User: The target is an archaeal isopentenyl-diphosphate Delta-isomerase.

Target sequence: MRCSLIIPVADGGKFLFSRRAKDKLPFPGTWVCAVGGKVEEGESFEDAARREMREEVGIEMPLRKVCSFEYNVEFNAVFTIFTTDAPLPNELKLDPSEVQYVKAFSLAEMKEMIKESPDDFAPTFRVALKEFEKNL

Starting minibinder: MSEKVARAAERLIRVFEREVRKDREYAFRFWDFLRRFARLFRRGRLVSREEFREFLREFGLDPEDFDLSEEEANELIRYLYQFFVEKFYRR

A model of the two together, with the target as the first chain:
Amino acid sequence: MRCSLIIPVADGGKFLFSRRAKDKLPFPGTWVCAVGGKVEEGESFEDAARREMREEVGIEMPLRKVCSFEYNVEFNAVFTIFTTDAPLPNELKLDPSEVQYVKAFSLAEMKEMIKESPDDFAPTFRVALKEFEKNL
Amino acid sequence: MSEKVARAAERLIRVFEREVRKDREYAFRFWDFLRRFARLFRRGRLVSREEFREFLREFGLDPEDFDLSEEEANELIRYLYQFFVEKFYRR
Repeated sequence: MRCSLIIPVADGGKFLFSRRAKDKLPFPGTWVCAVGGKVEEGESFEDAARREMREEVGIEMPLRKVCSFEYNVEFNAVFTIFTTDAPLPNELKLDPSEVQYVKAFSLAEMKEMIKESPDDFAPTFRVALKEFEKNL
Repeated sequence: MSEKVARAAERLIRVFEREVRKDREYAFRFWDFLRRFARLFRRGRLVSREEFREFLREFGLDPEDFDLSEEEANELIRYLYQFFVEKFYRR
């Protein structure tokens, strides 16, 4: 499985994350990258990232690749993480069946939240955050 | 994946897909078991035969119909986790 993840920049040195809908499997109600999804057959990681931005938040803007990593524990996937060079527009088109809300945090704040409530985060998100920080 | 594990996976997936159409809570219970097993894997521990048998009983299957070794049971569980994540990741 191949996935593109997007962690957009936000004001004040923060980054944007989303809280998954409470009834959306897998990982219901967890924190994840603000935008993300599976790379489809015949699609590049970059094309998938642009498509997911359009589909999930209604935005077209330049994306910058930050890193890629493999996850091979309870399942196998390759993830590529992108970011933006500017904050997203203030008005986002969110699907409430998929996302509860989006919110900005610094990486330090997010690391504290993971320590305090690790079950609020998918295992892959914790790895993704570490790789993202390492490669900024 | 061995032929025996592949047949077991096909049988379990057919049951899962049938039961989810009848009861949405089935998917959450199935995910809950897979999530608990994934925690064991992250701690470097395998699922025991008894834990696997309990999983089968929970989902209406007779453990005696699955002649799987512990290694084969763990291979099946990893495959089911992969299947579940791939099926639902983009919804």

Reply: All structures and binding effects here are computed, not measured.

User: Is the A27S+A38F variant predicted to bind better or worse than the starting binder?

Reply: Worse. Binder A27 grazes the target's L25 and A38 rests against its E74, but the variant has no reliable pose. A phenyl ring may be too bulky beside E74, though the edits aren't separated. The start remains the parent sequence.

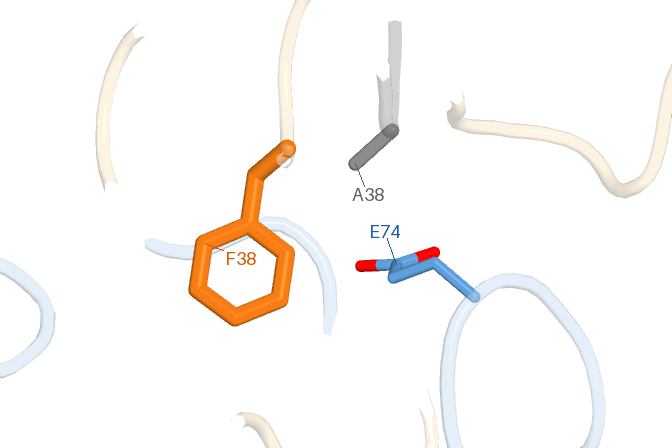
A38F beside target E74, overlaid on the parent's pose, with the old side chain gray, the new one orange and the target blue. Here and below, any dashes link polar atoms that lie close in one sampled model; the text follows the consensus of the predictions, so the two can differ.

User: Up, down or flat: how does R78M+E86W+Y89Q affect predicted binding?

Reply: Down. In the parent, R78 hydrogen-bonds to the backbone of target V73, E86 contacts target M1 and K38, and Y89 lies against target C3 and G37. With all three replaced, the placement becomes uncertain. Methionine cannot reproduce arginine's hydrogen bond, which is one possible cause.

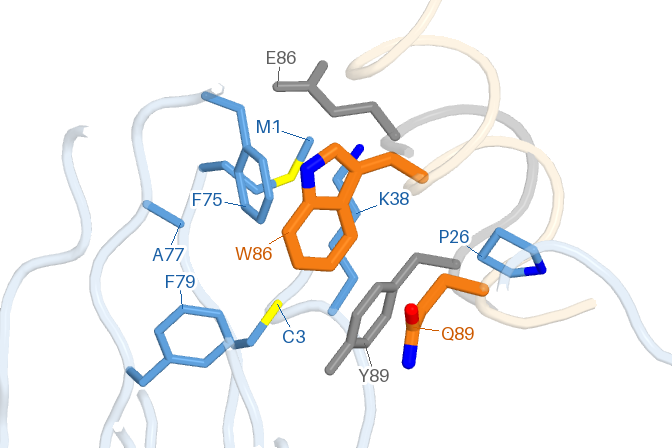
Y89Q and E86W near target M1, C3, K38 and F79.

User: Is E17R+S48T worth synthesizing for tighter binding?

Reply: Likely yes; predicted binding improves. Neither position touches the target steadily, before or after. Elsewhere, binder F88 gains target P26 and Y89 gains target F79, while binder R39 loses its salt bridge to D119. Any effect is presumably indirect. This becomes the parent sequence.

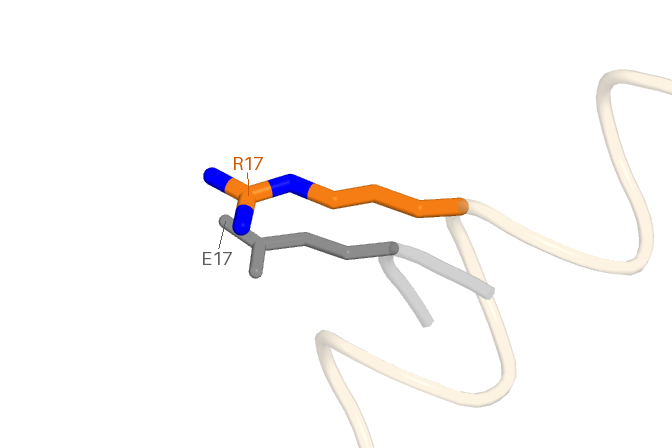
E17R, with no target residue close enough to draw.

User: Should I expect Y81K+R91H to bind better or worse than the parent sequence?

Reply: Worse. Binder Y81 lies against target E74 and F75, whereas lysine only brushes E74. R91 forms a salt bridge with target E56, and histidine, shorter and mostly neutral, makes no lasting contact. The binder also shifts, pulling its F28 off target D23, L25 and P28.

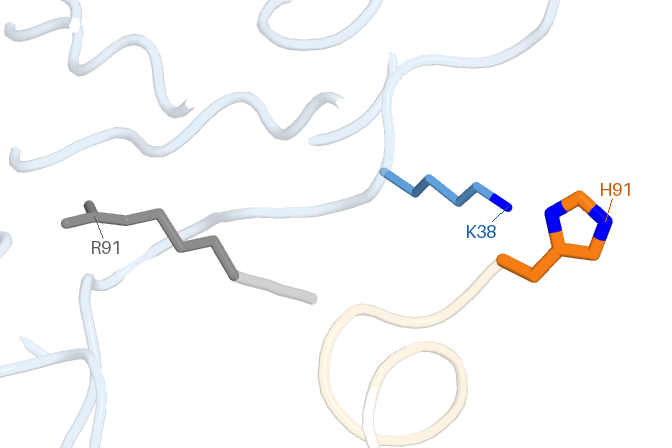
R91H near target K38, with the old binder overlaid on the new pose.

User: Up, down or flat for R24K+R78E+Y89E?

Reply: Sharply down in the prediction. The parent's R24 pairs with target D23, R78 bonds to the V73 backbone, and Y89 sits against target M1, C3 and F79. The variant finds no dependable pose. Plausibly, glutamate can neither donate the bond at 78 nor suit the nonpolar pocket around 89.

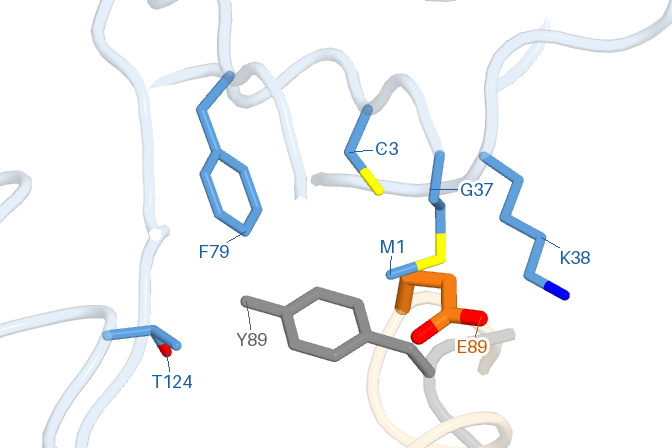
Y89E among target M1, C3 and F79.

User: Would R49P+Y89W be worth making?

Reply: No, it is predicted to bind worse. Binder W89 keeps tyrosine's contacts with target M1, C3 and F79 and adds F27, while position 49 stays off the interface. The contacts don't explain the drop. Proline might disturb the binder's third helix, but that is an inference.

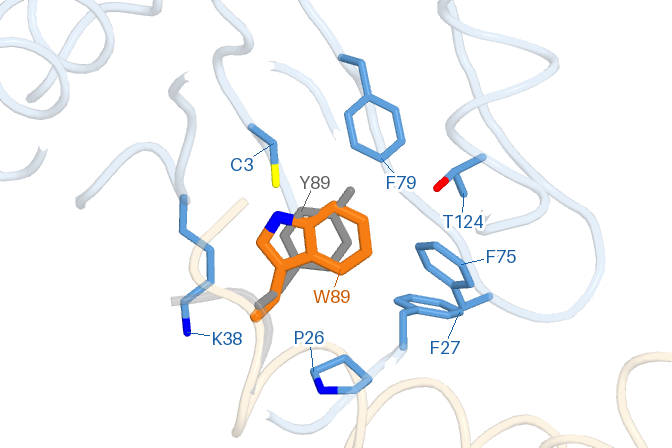
Y89W among target C3, F27 and F79.

User: I'm considering R42F+V85A+R91N. Better or worse?

Reply: Much worse, as modelled. The edits remove binder R42's salt bridge to target E74 and R91's to target E56, and shrink V85, which nestles against target F27 and F75. No convincing pose remains. Both charge pairing and nonpolar contact may matter, but their shares can't be separated.

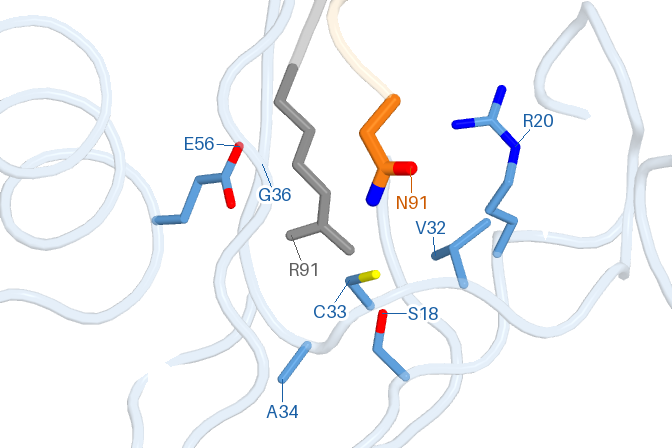
R91N near target R20 and E56, overlaid on the parent's pose.

User: Which way does W31R+F84Y move binding?

Reply: Far down, by prediction. Binder W31 covers the target's L25, P26 and F27, while F84 only skims P26. The variant cannot be placed reliably. Trading a broad indole for a charged side chain on that hydrophobic loop is the likelier cause, although it isn't tested alone.

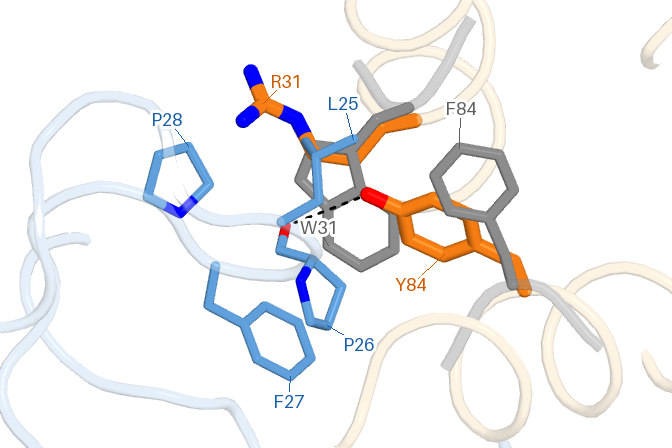
W31R and F84Y beside target L25, P26, F27 and P28.

User: Is R24E+Y89N worth synthesizing?

Reply: No, predicted binding is much weaker. Binder position 24 now puts an acid where arginine paired with target D23, and a small amide replaces the ring against target M1, C3 and F79. The pose is unresolved, as with glutamine or glutamate at 89, suggesting that position prefers an aromatic.

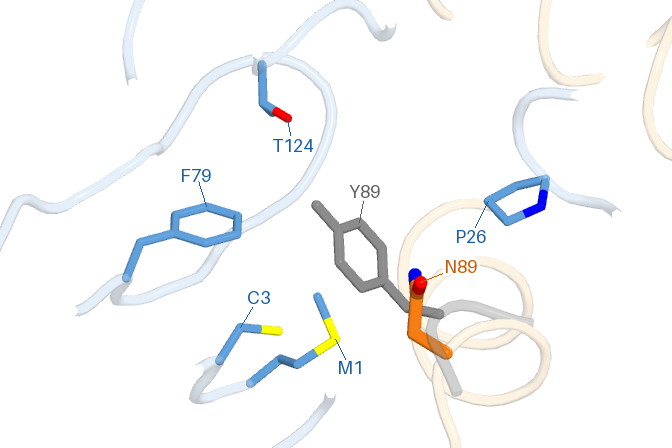
Y89N near target M1, C3 and F79.

User: Does A38G+E51Q+Y81A bind better or worse than the parent?

Reply: Worse, in the prediction. Binder G38 only grazes target V73 and E74, where alanine sat against E74. A81 keeps E74 but gives up tyrosine's contact with target F75, and position 51 stays clear. Binder W31 and F88 also lose target F27 and P26, respectively, so thinner packing may be responsible.

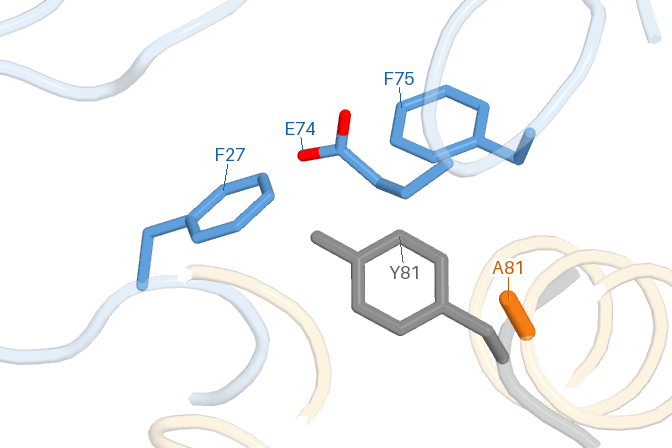
Y81A beside target F27, E74 and F75.

User: Up, down or flat with V20A+E25D+Y89W?

Reply: Predicted binding goes down. Binder W89 retains target M1, C3 and F79 and also reaches F27, G37 and K38. Positions 20 and 25 make no steady target contact either way. Again, tryptophan touches more without a better result, and the contacts don't say why.

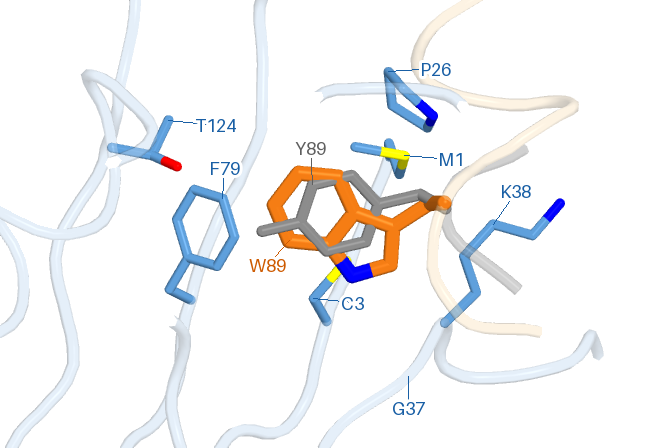
Y89W among target M1, C3, G37, K38 and F79.

User: Would A38G+F88Y+Y89W be worth making for tighter binding?

Reply: Yes, the predicted gain is large. Binder G38 just brushes target E74, and position 88 moves from target P26 to L25. W89 leaves the C3 and F79 side to lie against target P26, F27, F75 and T124, while binder W31 adds target P28. This seating may bury the hydrophobic loop better. Since A38G and Y89W each appear in weaker variants, the combination seems to matter. All three edits enter the parent sequence.

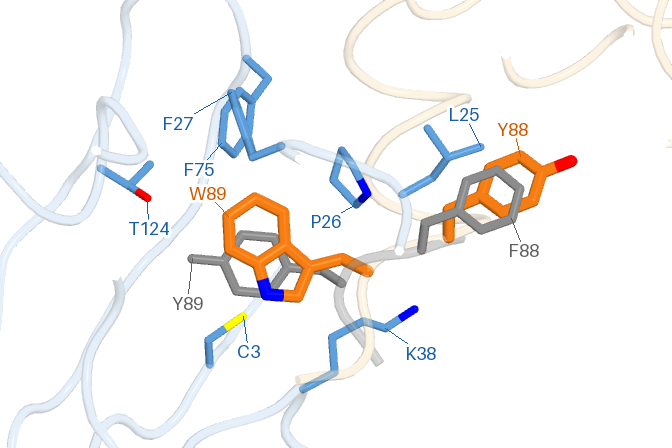
Y89W and F88Y against target L25, P26, F27 and F75.

User: Should I expect F33W+Y81A to bind better or worse?

Reply: Better. Binder A81 keeps target E74 but loses tyrosine's contacts with F27 and F75, and position 33 stays off the target. The contacts don't account for the gain, though the ring at 81 looks dispensable here, perhaps because W89 now covers those same phenylalanines. Both edits carry forward.

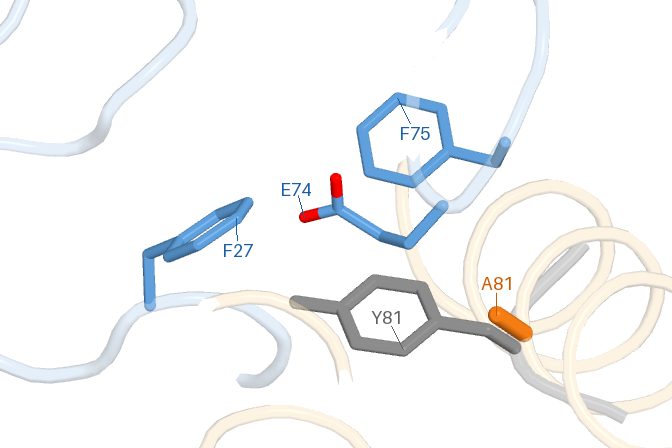
Y81A near target F27, E74 and F75.

User: Up, down or flat for F28Y+G38N+E86L?

Reply: Steeply down, as computed. In the parent, F28 lies on target D23 and L25, G38 is next to target E74, and E86 contacts target M1 and K38. The variant has no trustworthy pose. As with phenylalanine earlier, a larger residue at 38 may crowd E74, but the other edits could contribute.

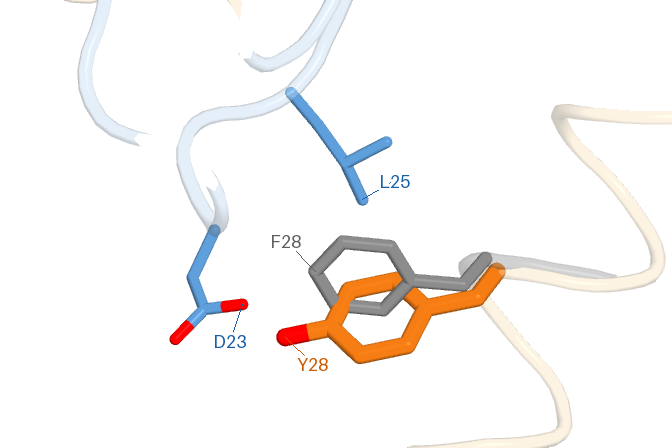
F28Y beside target D23 and L25, overlaid on the parent's pose.

User: Is F28M+R35D+F83W worth synthesizing?

Reply: Likely yes; it is predicted to bind better. Binder M28 keeps target D23 and L25 and adds P28, perhaps because a flexible chain follows the loop more closely. D35 newly grazes target F27, and position 83 stays clear. Binder V85 gains target P26, while R39 loses its bridge to D119. No single edit can take the credit, and this becomes the parent sequence.

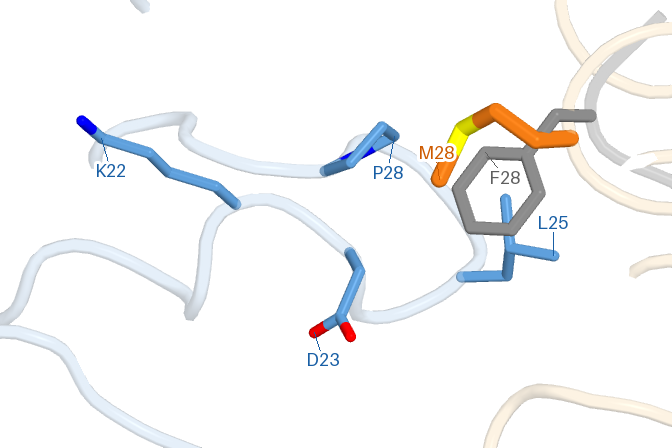
F28M against target D23, L25 and P28.

User: Better or worse with R14E+R43Q?

Reply: Neither; predicted binding is about the same. These binder positions have no steady target contact before or after, which may be why changing their charge matters little. The parent stays.

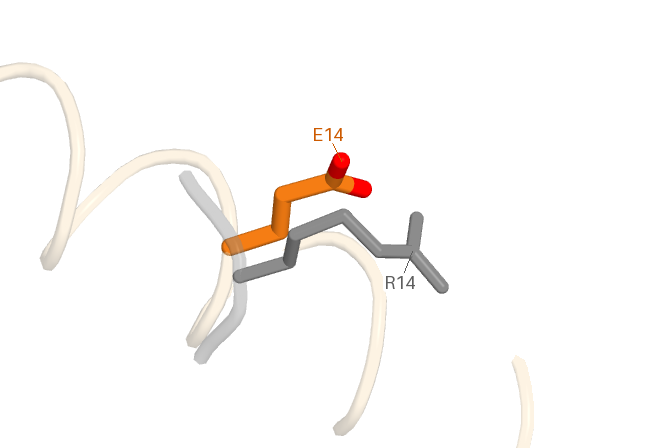
R14E, with no target residue near enough to show.

User: Up, down or flat for F30L+Y88F+R90K?

Reply: Flat, in the prediction. Binder F88 rests on target L25 as tyrosine does, so the hydroxyl seems unnecessary. K90 keeps the backbone-to-backbone hydrogen bond with target K38, which needs no particular side chain, and position 30 stays off the interface. The parent is unchanged.

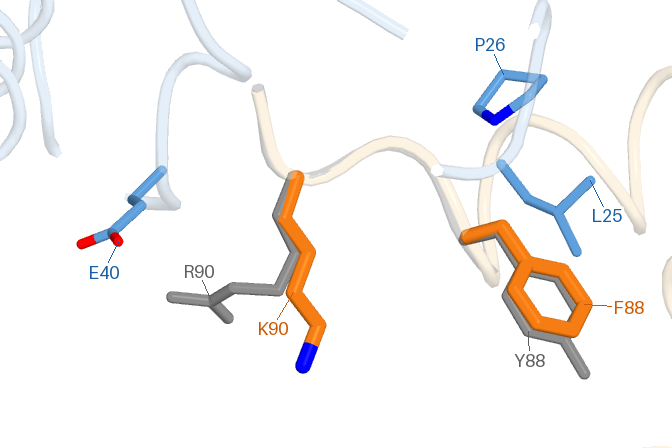
R90K and Y88F near target L25, P26 and E40.

User: Is R39V+R42G+Y88K worth making?

Reply: No, it is expected to bind far worse. Binder R39 hardly reaches target D119, but R42 pairs with target E74 and lies against V73 and P123, and Y88 covers target L25. The variant has no well-defined pose. Losing R42's side chain and putting a charge beside leucine are both plausible causes.

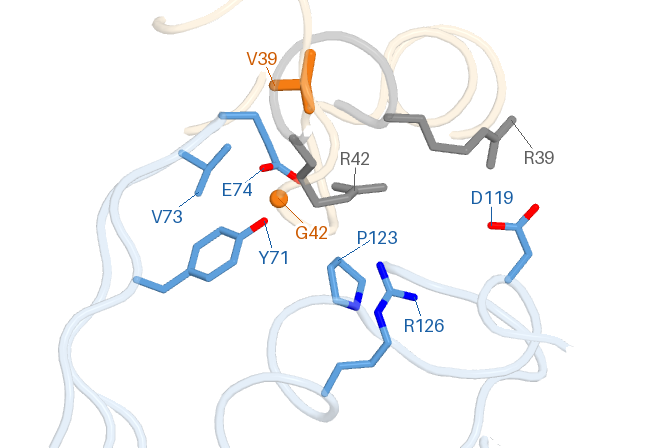
R42G and R39V near target V73, E74, D119 and P123, overlaid on the parent's pose.

User: Which design is best overall?

Reply: The one combining E17R+S48T, A38G+F88Y+Y89W, F33W+Y81A and F28M+R35D+F83W. It is predicted to bind far better than the start, with a confidently modelled interface.

Its sequence: MSEKVARAAERLIRVFRREVRKDREYAMRFWDWLDRFGRLFRRGRLVTREEFREFLREFGLDPEDFDLSEEEANELIRYLAQWFVEKYWRR

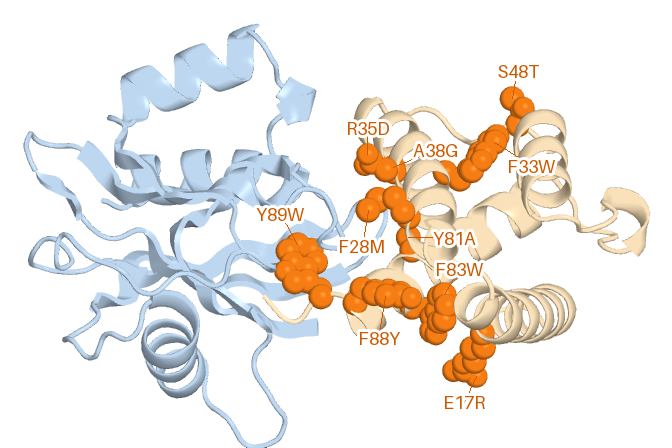
The final complex, with the target pale blue, the binder pale orange and side chains that differ from the start as orange spheres.

User: What does this target want from a binder?

Reply: The predictions favor nonpolar cover over the target's L25 to P28 loop and F75. Binder M28, W31, F84 and V85 supply it, along with an aromatic at 88 and a tryptophan at 89, whose benefit depends on the accompanying edits.

Around that patch, they favor arginines: binder R42 pairing with target E74, R78 bonding to the V73 backbone, and R91 reaching the acidic E52, E55 and E56. Binder Q82 and R90 add hydrogen bonds to the backbone of target N76 and K38, and E86, which contacts M1 and K38, is best kept.

They favor a small residue at binder position 38, and disfavor charge at 31 or 88, nonaromatic polar residues at 89, and removing those interface arginines. Because every variant combines edits, these preferences are inferred from patterns across variants.